# Side-chain swaps in a minibinder against a Litoreibacter DUF3859 protein

The target is a DUF3859 domain-containing protein from Litoreibacter.

Target sequence: MRELLKATIIGLLSFTTAAQAQHMDSVAPDALYDSTLVSKLEYGLVCPSGNSTKMPAPGTHLGFITQRDQSQRIEHTTQIVPLSEGIGFGVDVHLPDGLELRDAEITVTHPPYPGTDVTTESWTSSLLPQASNLNFFLFEFPFEMVAGEWGIQASHDGRLVYSVSFNVVDPSRIPHLSRYCDGALMS

Starting binder: MSDDRRFRVVINYKDGRREELDLDPDELNRFVDEEAPTLIARGNSVYVYEVIDGELHNLYAGPR

This is the structural model for those sequences.
């Protein structure tokens, strides 16, 4: 318990109640999770399929999140994302049996959108046991297409659940991934 | 054969109650179109999952 020095950020959040040390592990550089809250973490590319609709999400920049009619999954493990329209990237977590993190906050950080100071978006996601708790960002519009460092974080009750960084790069620098989601049946 | 897909909706009410619905595709479309916006406007949280082999799979992406 006396190893709280590596969780200094938590110490700044007013531990006037019972203190709880945060146990952060890493699955890759800048891909961190609290091993008491997360039993499995996957990250990488998502190839969206199915139809989508909008669902109100007042905490987001545009006031909505996308709800799809089919489940998605991490298709390729990577922290290097091609800046290609229609490619998604995200984090999928499973929780220990019996643990539910109700109304967790998902935050995406990114370089400023062109002509704006917007660098973050957030929405809520309930993280459930016996579930694939995937949250991802999808490049759908030109204003979202910004190369640089992106991040996806989840927090619950002021505790960091996971944090994964992504490097979004010009597709010409990673041609083997630039059309990764175009690898569906070609016949 | 008909579409056998099942969906789980989790509603976390502002007052702390929790509700789950088990829906087929048509019921889900109606719920999302007709009920979810009102629930969210009242301060409740609404989450949608597909049920695949007894596991819940999250059905939404980031901001739009």
């Amino acid at each position: 318990m006396r190893e709280l020095l590596k969780a200094t950020i938590i110490g700044l959040l007013s531990f006037t109640t019972a203190a709880q040390a945060q146990h952060m592990d890493s699955v890759a550089p800048d891909a961190l999770y609290d091993s008491t809250l997360v039993s499995k973490l996957e990250y990488g590319l998502v190839c969206p399929s199915g139809n989508s609709t909008k669902m109100p999400a007042p905490g987001t920049h545009l006031g909505f999140i996308t709800q799809r009619d089919q489940s998605q999954r991490i298709e390729h493990t990577t922290q290097i994302v091609p800046l290609s329209e229609g490619i998604g990237f995200g984090v999928d977590v499973h929780l220990p049996d019996g643990l539910e993190l109700r109304d967790a906050e998902i935050t995406v950080t990114h370089p400023p959108y062109p002509g704006t100071d917007v660098t973050t978006e957030s929405w809520t996601s309930s993280l459930l046991p016996q579930a694939s708790n995937l949250n991802f960002f999808l490049f759908e519009f030109p204003f979202e297409m910004v190369a640089g460092e992106w991040g996806i974080q989840a927090s619950h009750d002021g505790r960091l659940v996971y944090s994964v960084s992504f490097n979004v790069v010009d597709p010409s620098r990673i041609p083997h991934l630039s059309r990764y989601c175009d690898g569906a049946l070609m016949s | 054969m008909s579409d056998d897909r099942r969906f789980r909706v989790v509603i976390n009410y502002k007052d702390g109650r929790r509700e789950e619905l088990d829906l087929d595709p048509d019921e889900l479309n109606r719920f999302v179109d007709e009920e979810a916006p009102t629930l969210i406007a009242r301060g409740n949280s609404v989450y949608v999952y597909e049920v695949i082999d007894g596991e819940l799979h999250n059905l939404y992406a980031g901001p739009r």

All structures and outcomes here are computed, not measured, with each effect judged by comparing predicted interfaces.

## Round 1

Carrying F7->A + S45->N + Y47->K + E55->S, the binder is predicted to bind far worse than the template (the best design so far, which changes only when beaten). The variant has no reliable pose. In the template, binder S45 and Y47 hydrogen-bond to target D103, and binder E55 to target H94, while binder F7 makes no lasting contact. No single swap can be blamed.

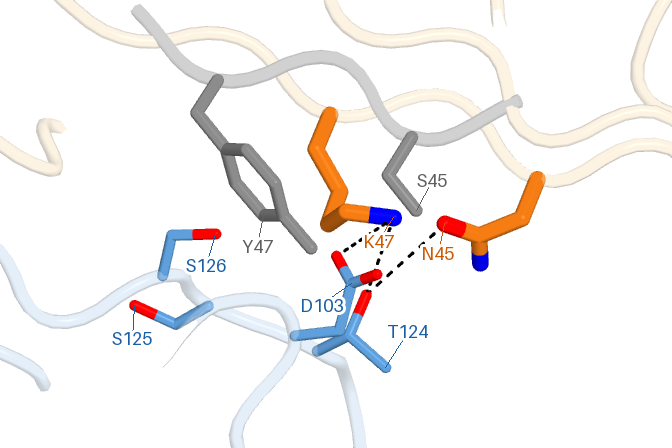
Y47->K and S45->N near target D103 and T124–S126, with old side chains gray, new ones orange and target residues blue. The close-ups each come from a single predicted structure, whose polar contacts are dashed; only those that persist from model to model count as bonds in the text.

## Round 2

The N58->D variant, modelled with the target, is seemingly a weaker binder. This strand position keeps its backbone pairing with target S132 but loses a hydrogen bond to the backbone of target L134. Asparagine can donate such a bond and charged aspartate cannot, which probably explains the drop.

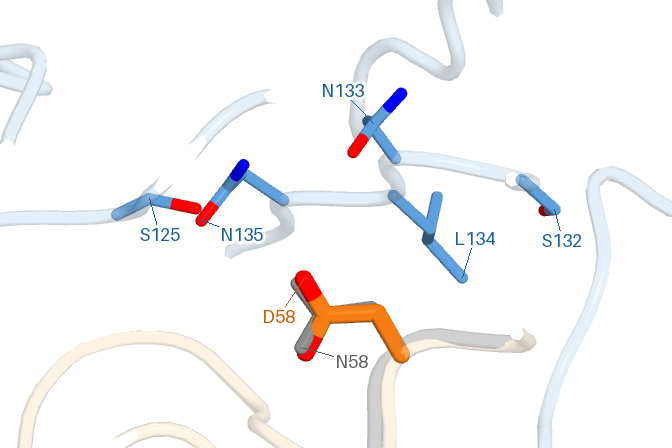
N58->D beside target S132, N133, L134 and N135.

## Round 3

Predicted affinity for the Y47->A variant goes down sharply. The tyrosine hydrogen-bonds to target D103 and T124 and lies against the target's T124–S126 strand. Alanine reaches none of this, and binder N12 also loses its bond to target D103, so the ring appears to anchor the whole patch.

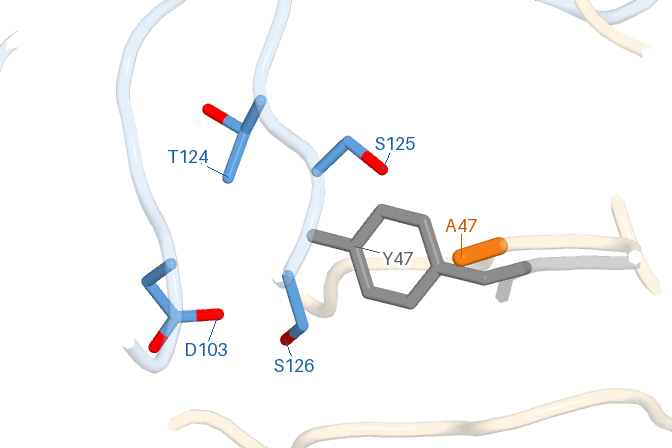
Y47->A with target D103, T124, S125 and S126.

## Round 4

In the prediction, the Y49->D variant looks like a much worse binder than the template. No dependable pose emerges. The tyrosine rests against target L128 and bonds to the backbone of target S126. A short, charged side chain is presumably a poor neighbour for that leucine.

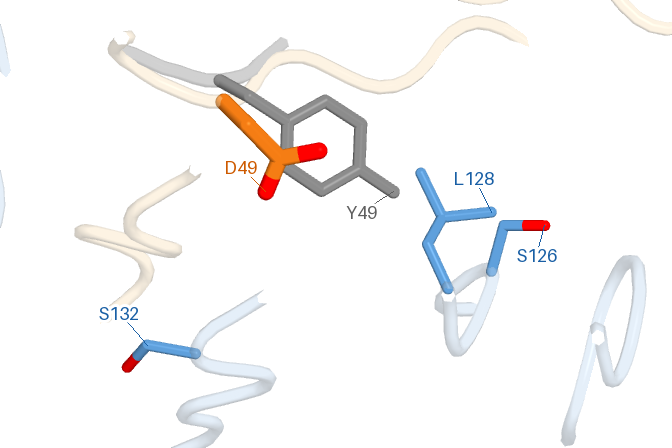
Y49->D laid onto the template's pose, near target S126, L128 and S132.

## Round 5

E55->G is expected to weaken binding. The glutamate hydrogen-bonds to target H94 and contacts target A131, whereas glycine only grazes target Q130. The missing side chain is the likely cause, though glycine may also loosen this binder strand.

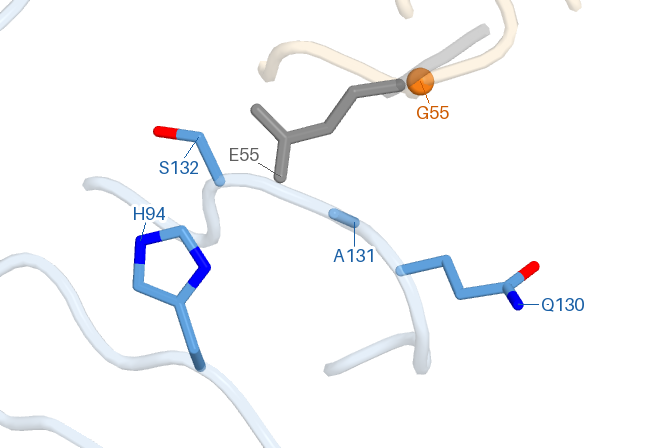
E55->G with target H94, Q130, A131 and S132.

## Round 6

With R18->M, the binder's computed affinity falls. Methionine still leans on target R102 and removes the clash of positive charges there, but it gives up the salt bridge to target E100. That bridge seems worth more than the repulsion costs.

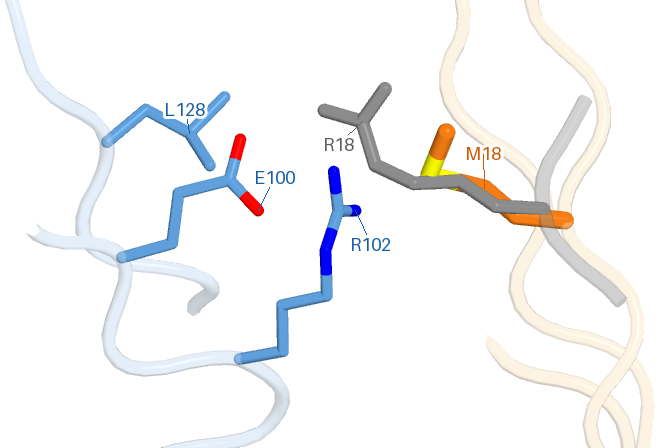
R18->M near target E100, R102 and L128.

## Round 7

Carrying A61->L, the binder is predicted to bind better, and this becomes the template. Both residues pair with the backbone of target T66 and touch target F136, so the contacts don't explain the gain. Leucine may simply bury more hydrophobic surface.

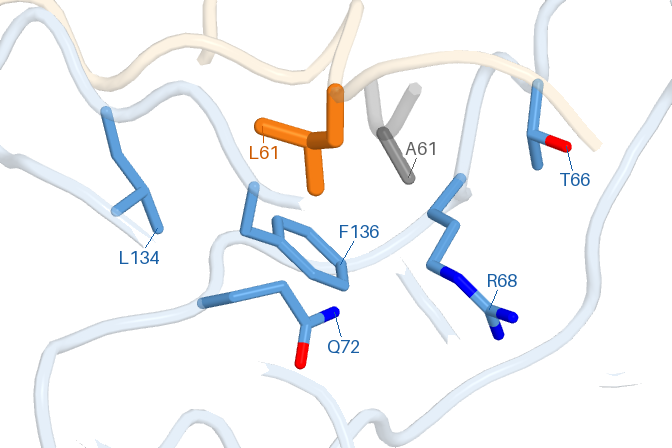
A61->L among target T66, R68, Q72, L134 and F136.

## Round 8

Modelled in complex, the A41->E + Y49->F + Y60->P + G62->Q variant is seemingly a stronger binder, so all of these swaps carry forward. Binder Q62 keeps glycine's backbone pairing with target T66, adds contact with target W123 and F136, and hydrogen-bonds to the latter's backbone. Binder position 60 trades target I65 for F136.

Binder F49 stays on target L128 without the bond to S126, suggesting that the hydroxyl is dispensable. Helix position 41 has no persistent contact either way. This round alone cannot apportion the credit.

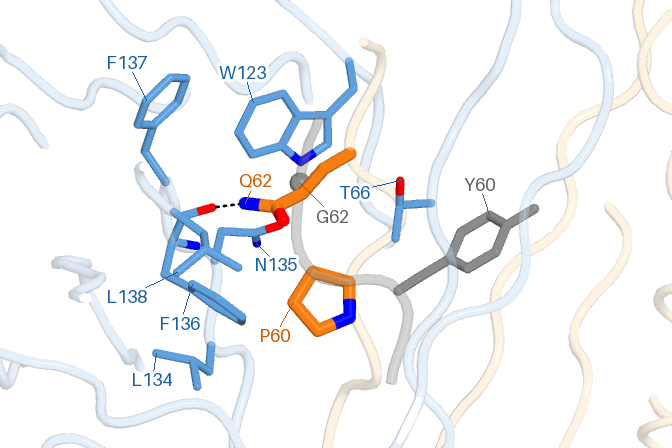
Y60->P and G62->Q with target T66, W123 and L134–L138.

## Round 9

Predicted affinity for the Q62->G variant goes down. Glycine keeps no stable hold on target T66, W123 or F136, and the binder's tail loses contacts with target T60 and H61. This reversal isolates the glutamine and suggests that it helps seat the binder's last strand.

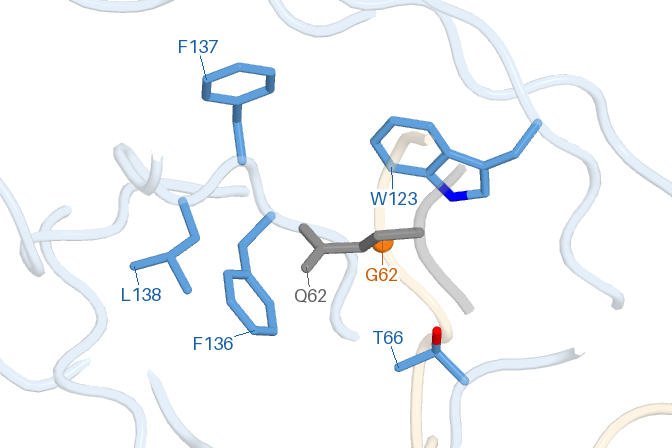
Q62->G near target T66, W123 and F136–L138.

## Round 10

The E55->V + L59->E + L61->F + R64->A variant looks far worse than the template in the model. Its placement is too uncertain to read new contacts. The swaps remove binder E55's bond to target H94, replace leucines lying against target Q70/S71 and I65/Q67, and delete binder R64's salt bridges to target E140 and E144. Any of these could contribute.

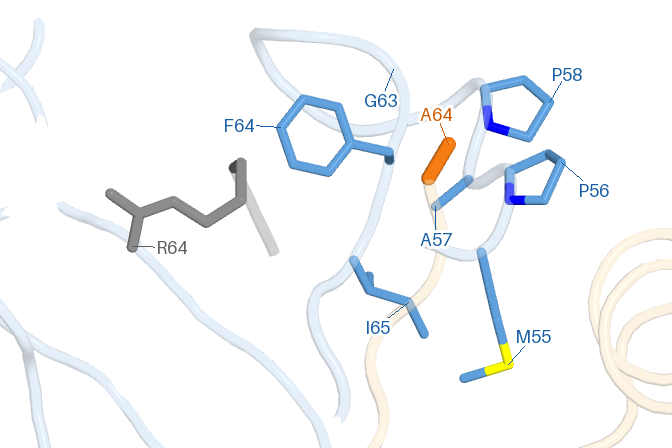
R64->A laid onto the template's pose, near target M55–P58 and G63–I65.

## Round 11

Y47->W is expected to weaken binding greatly. Tryptophan still touches target D103, S125 and S126 but loses the hydrogen bonds to D103 and T124. Binder E50 and E55 lose their bonds too. Since alanine also fares badly, the site seems to need tyrosine's particular shape and hydroxyl.

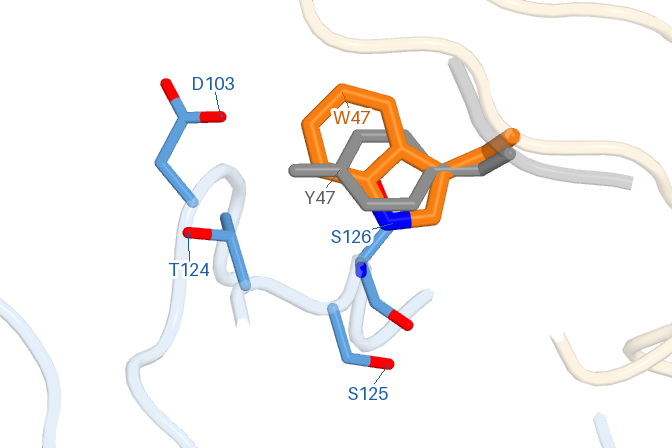
Y47->W against target D103 and T124–S126.

## Round 12

With E50->R, modelled affinity falls. Glutamate accepts a hydrogen bond from the backbone of target S71, while arginine merely brushes target D69. The pose shifts: binder R5 gains a salt bridge to target D69, but binder N12 and R18 lose their links to target D103 and E100.

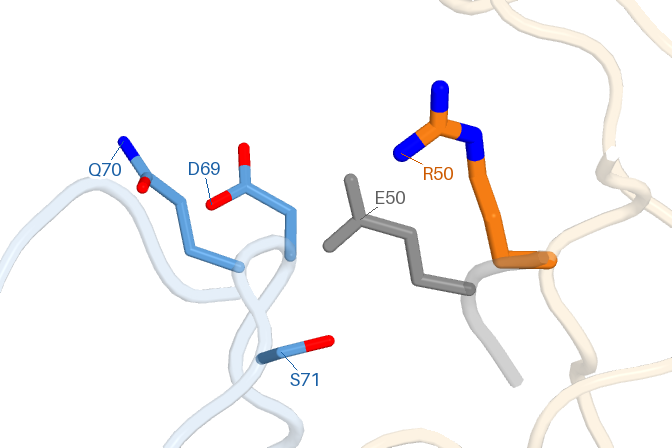
E50->R beside target D69, Q70 and S71.

## Round 13

Carrying E50->S, the binder is predicted to bind worse than the template. Serine makes no lasting contact, and the same binder N12 and R18 links disappear. Taken with the arginine result, this suggests that a long hydrogen-bond acceptor reaching target S71 helps keep the binder aligned.

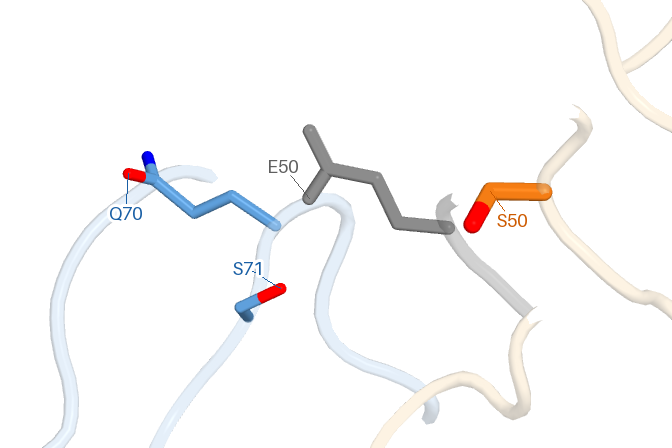
E50->S near target Q70 and S71.

## Round 14

The modelled F49->Y + L56->S + L61->R + Q62->M variant is seemingly a weaker binder. Binder Y49 regains its bond to target S126. However, binder S56 keeps only backbone pairing and leaves target A131, binder R61 loses target I65, and binder M62 trades target F136, hydrogen bond included, for F137. The losses plausibly outweigh the gain, though none is isolated.

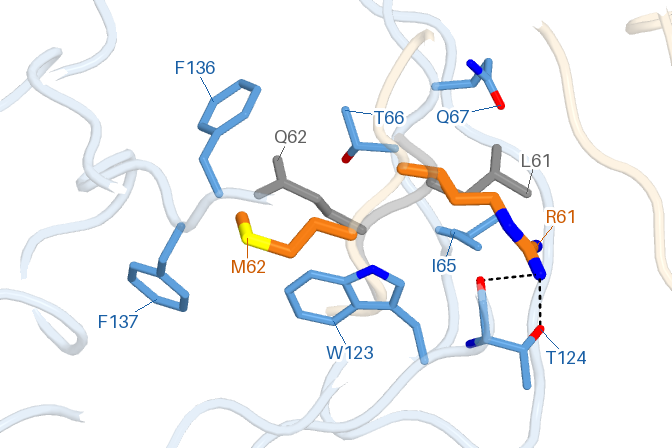
Q62->M and L61->R with target I65–Q67, W123, T124, F136 and F137.

## Round 15

Predicted affinity for the P63->S variant drops steeply. Proline sits against target T60 and W123, while serine touches target E121, W123 and F137. Those contacts hardly account for so large a loss. Proline's rigidity may hold the binder's tail in shape.

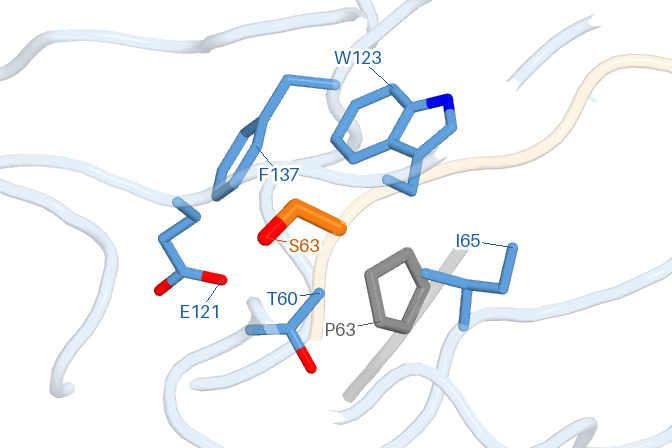
P63->S, with the old binder laid onto the new pose, near target T60, I65, E121, W123 and F137.

## Round 16

The I40->A variant looks like a better binder in the prediction and becomes the template. The isoleucine, on the binder's helix, only skims target M55 and I65, and alanine has no regular contact. Meanwhile, binder P60 gains backbone pairing with target R68 and contact with target R68 and Q72. Trimming the helix may let that loop settle closer.

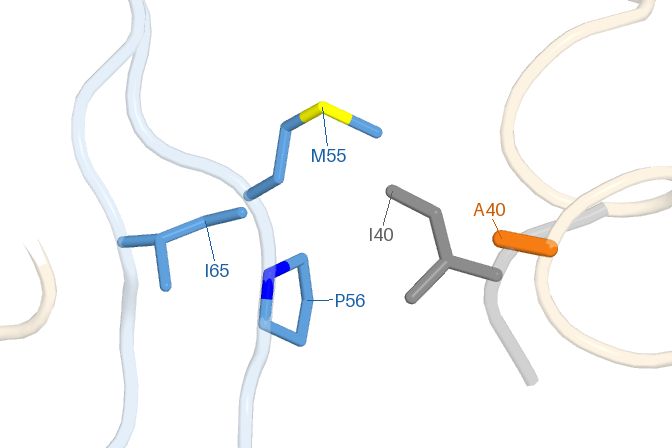
I40->A near target M55, P56 and I65.

## Round 17

F7->Q + G16->D + L59->I + R64->Q is expected to weaken binding severely. Binder Q64 keeps its backbone pairing, but a neutral hydrogen bond to target E140 replaces the salt bridges to E140 and E144. Binder I59 loses the backbone bond to target Q67, and neighbouring P60 lets go of target R68.

Binder D16 gains a backbone bond to target R102, and position 7 remains marginal. The lost charge is a reasonable suspect, but it is not tested alone.

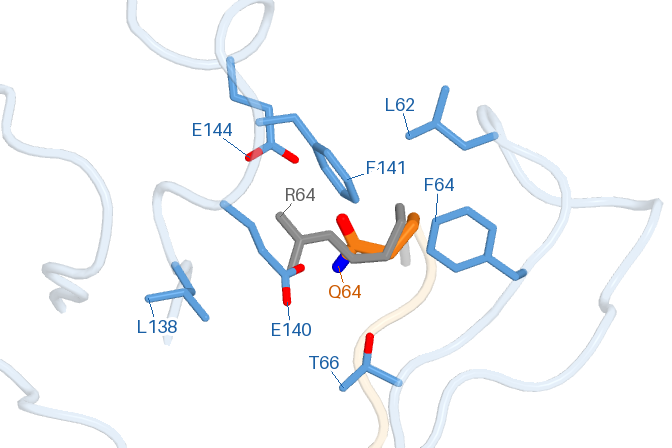
R64->Q among target L62, F64, T66, L138, E140, F141 and E144.

## Round 18

With E55->F, computed affinity stays about where it was, and the template is kept. Phenylalanine gives up the hydrogen bond to target H94 but lies against that histidine and target Q130–S132. Broader packing apparently compensates, whereas glycine offers neither.

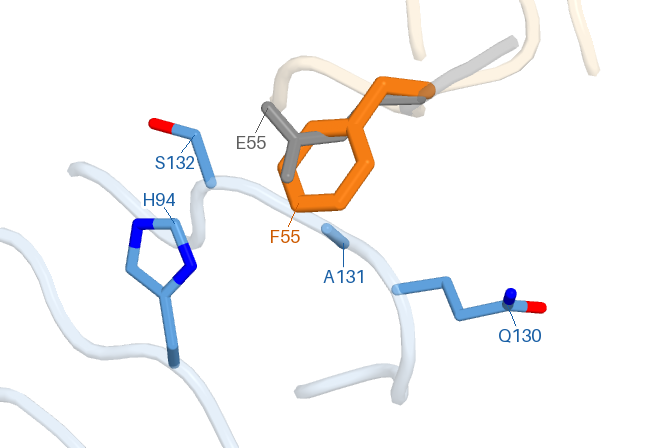
E55->F against target H94 and Q130–S132.

## What this target wants from a binder

The best design comes from round 16 and carries I40->A + A41->E + Y49->F + Y60->P + A61->L + G62->Q. It is predicted to bind far better than the starting binder, with a confidently modelled interface.

Final binder: MSDDRRFRVVINYKDGRREELDLDPDELNRFVDEEAPTLAERGNSVYVFEVIDGELHNLPLQPR

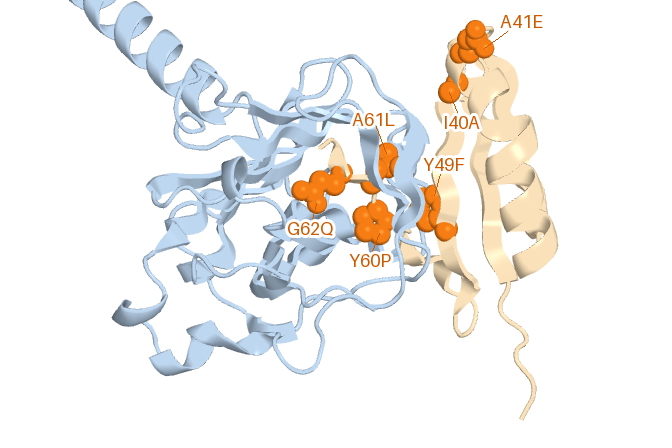
The final complex, with the target pale blue, the binder pale orange and side chains that differ from the start as orange spheres.

The predictions favor a binder whose residues 56–64 pair with the target's backbone, at Q130 and S132 and along H61–R68. Within that binder stretch, they prefer asparagine at 58 to bond with target L134, leucine over alanine at 61, glutamine at 62 near target F137 and L138, and proline at 63 against target W123. Binder R64 complements target E140 and E144, though its evidence comes only from combined swaps.

Elsewhere on the binder, the models favor tyrosine at 47 for target D103 and T124, an aromatic ring at 49 for target L128, glutamate at 50 for target S71, and arginine at 18 for target E100. Binder position 55 accepts glutamate or phenylalanine against target H94, and alanine beats isoleucine at 40.

The largest predicted single-swap penalties come from alanine or tryptophan at binder position 47, aspartate at 49 and serine at 63, so avoid those first. The models also disfavor glycine at binder positions 55 and 62, aspartate at 58, methionine at 18, and arginine or serine at 50.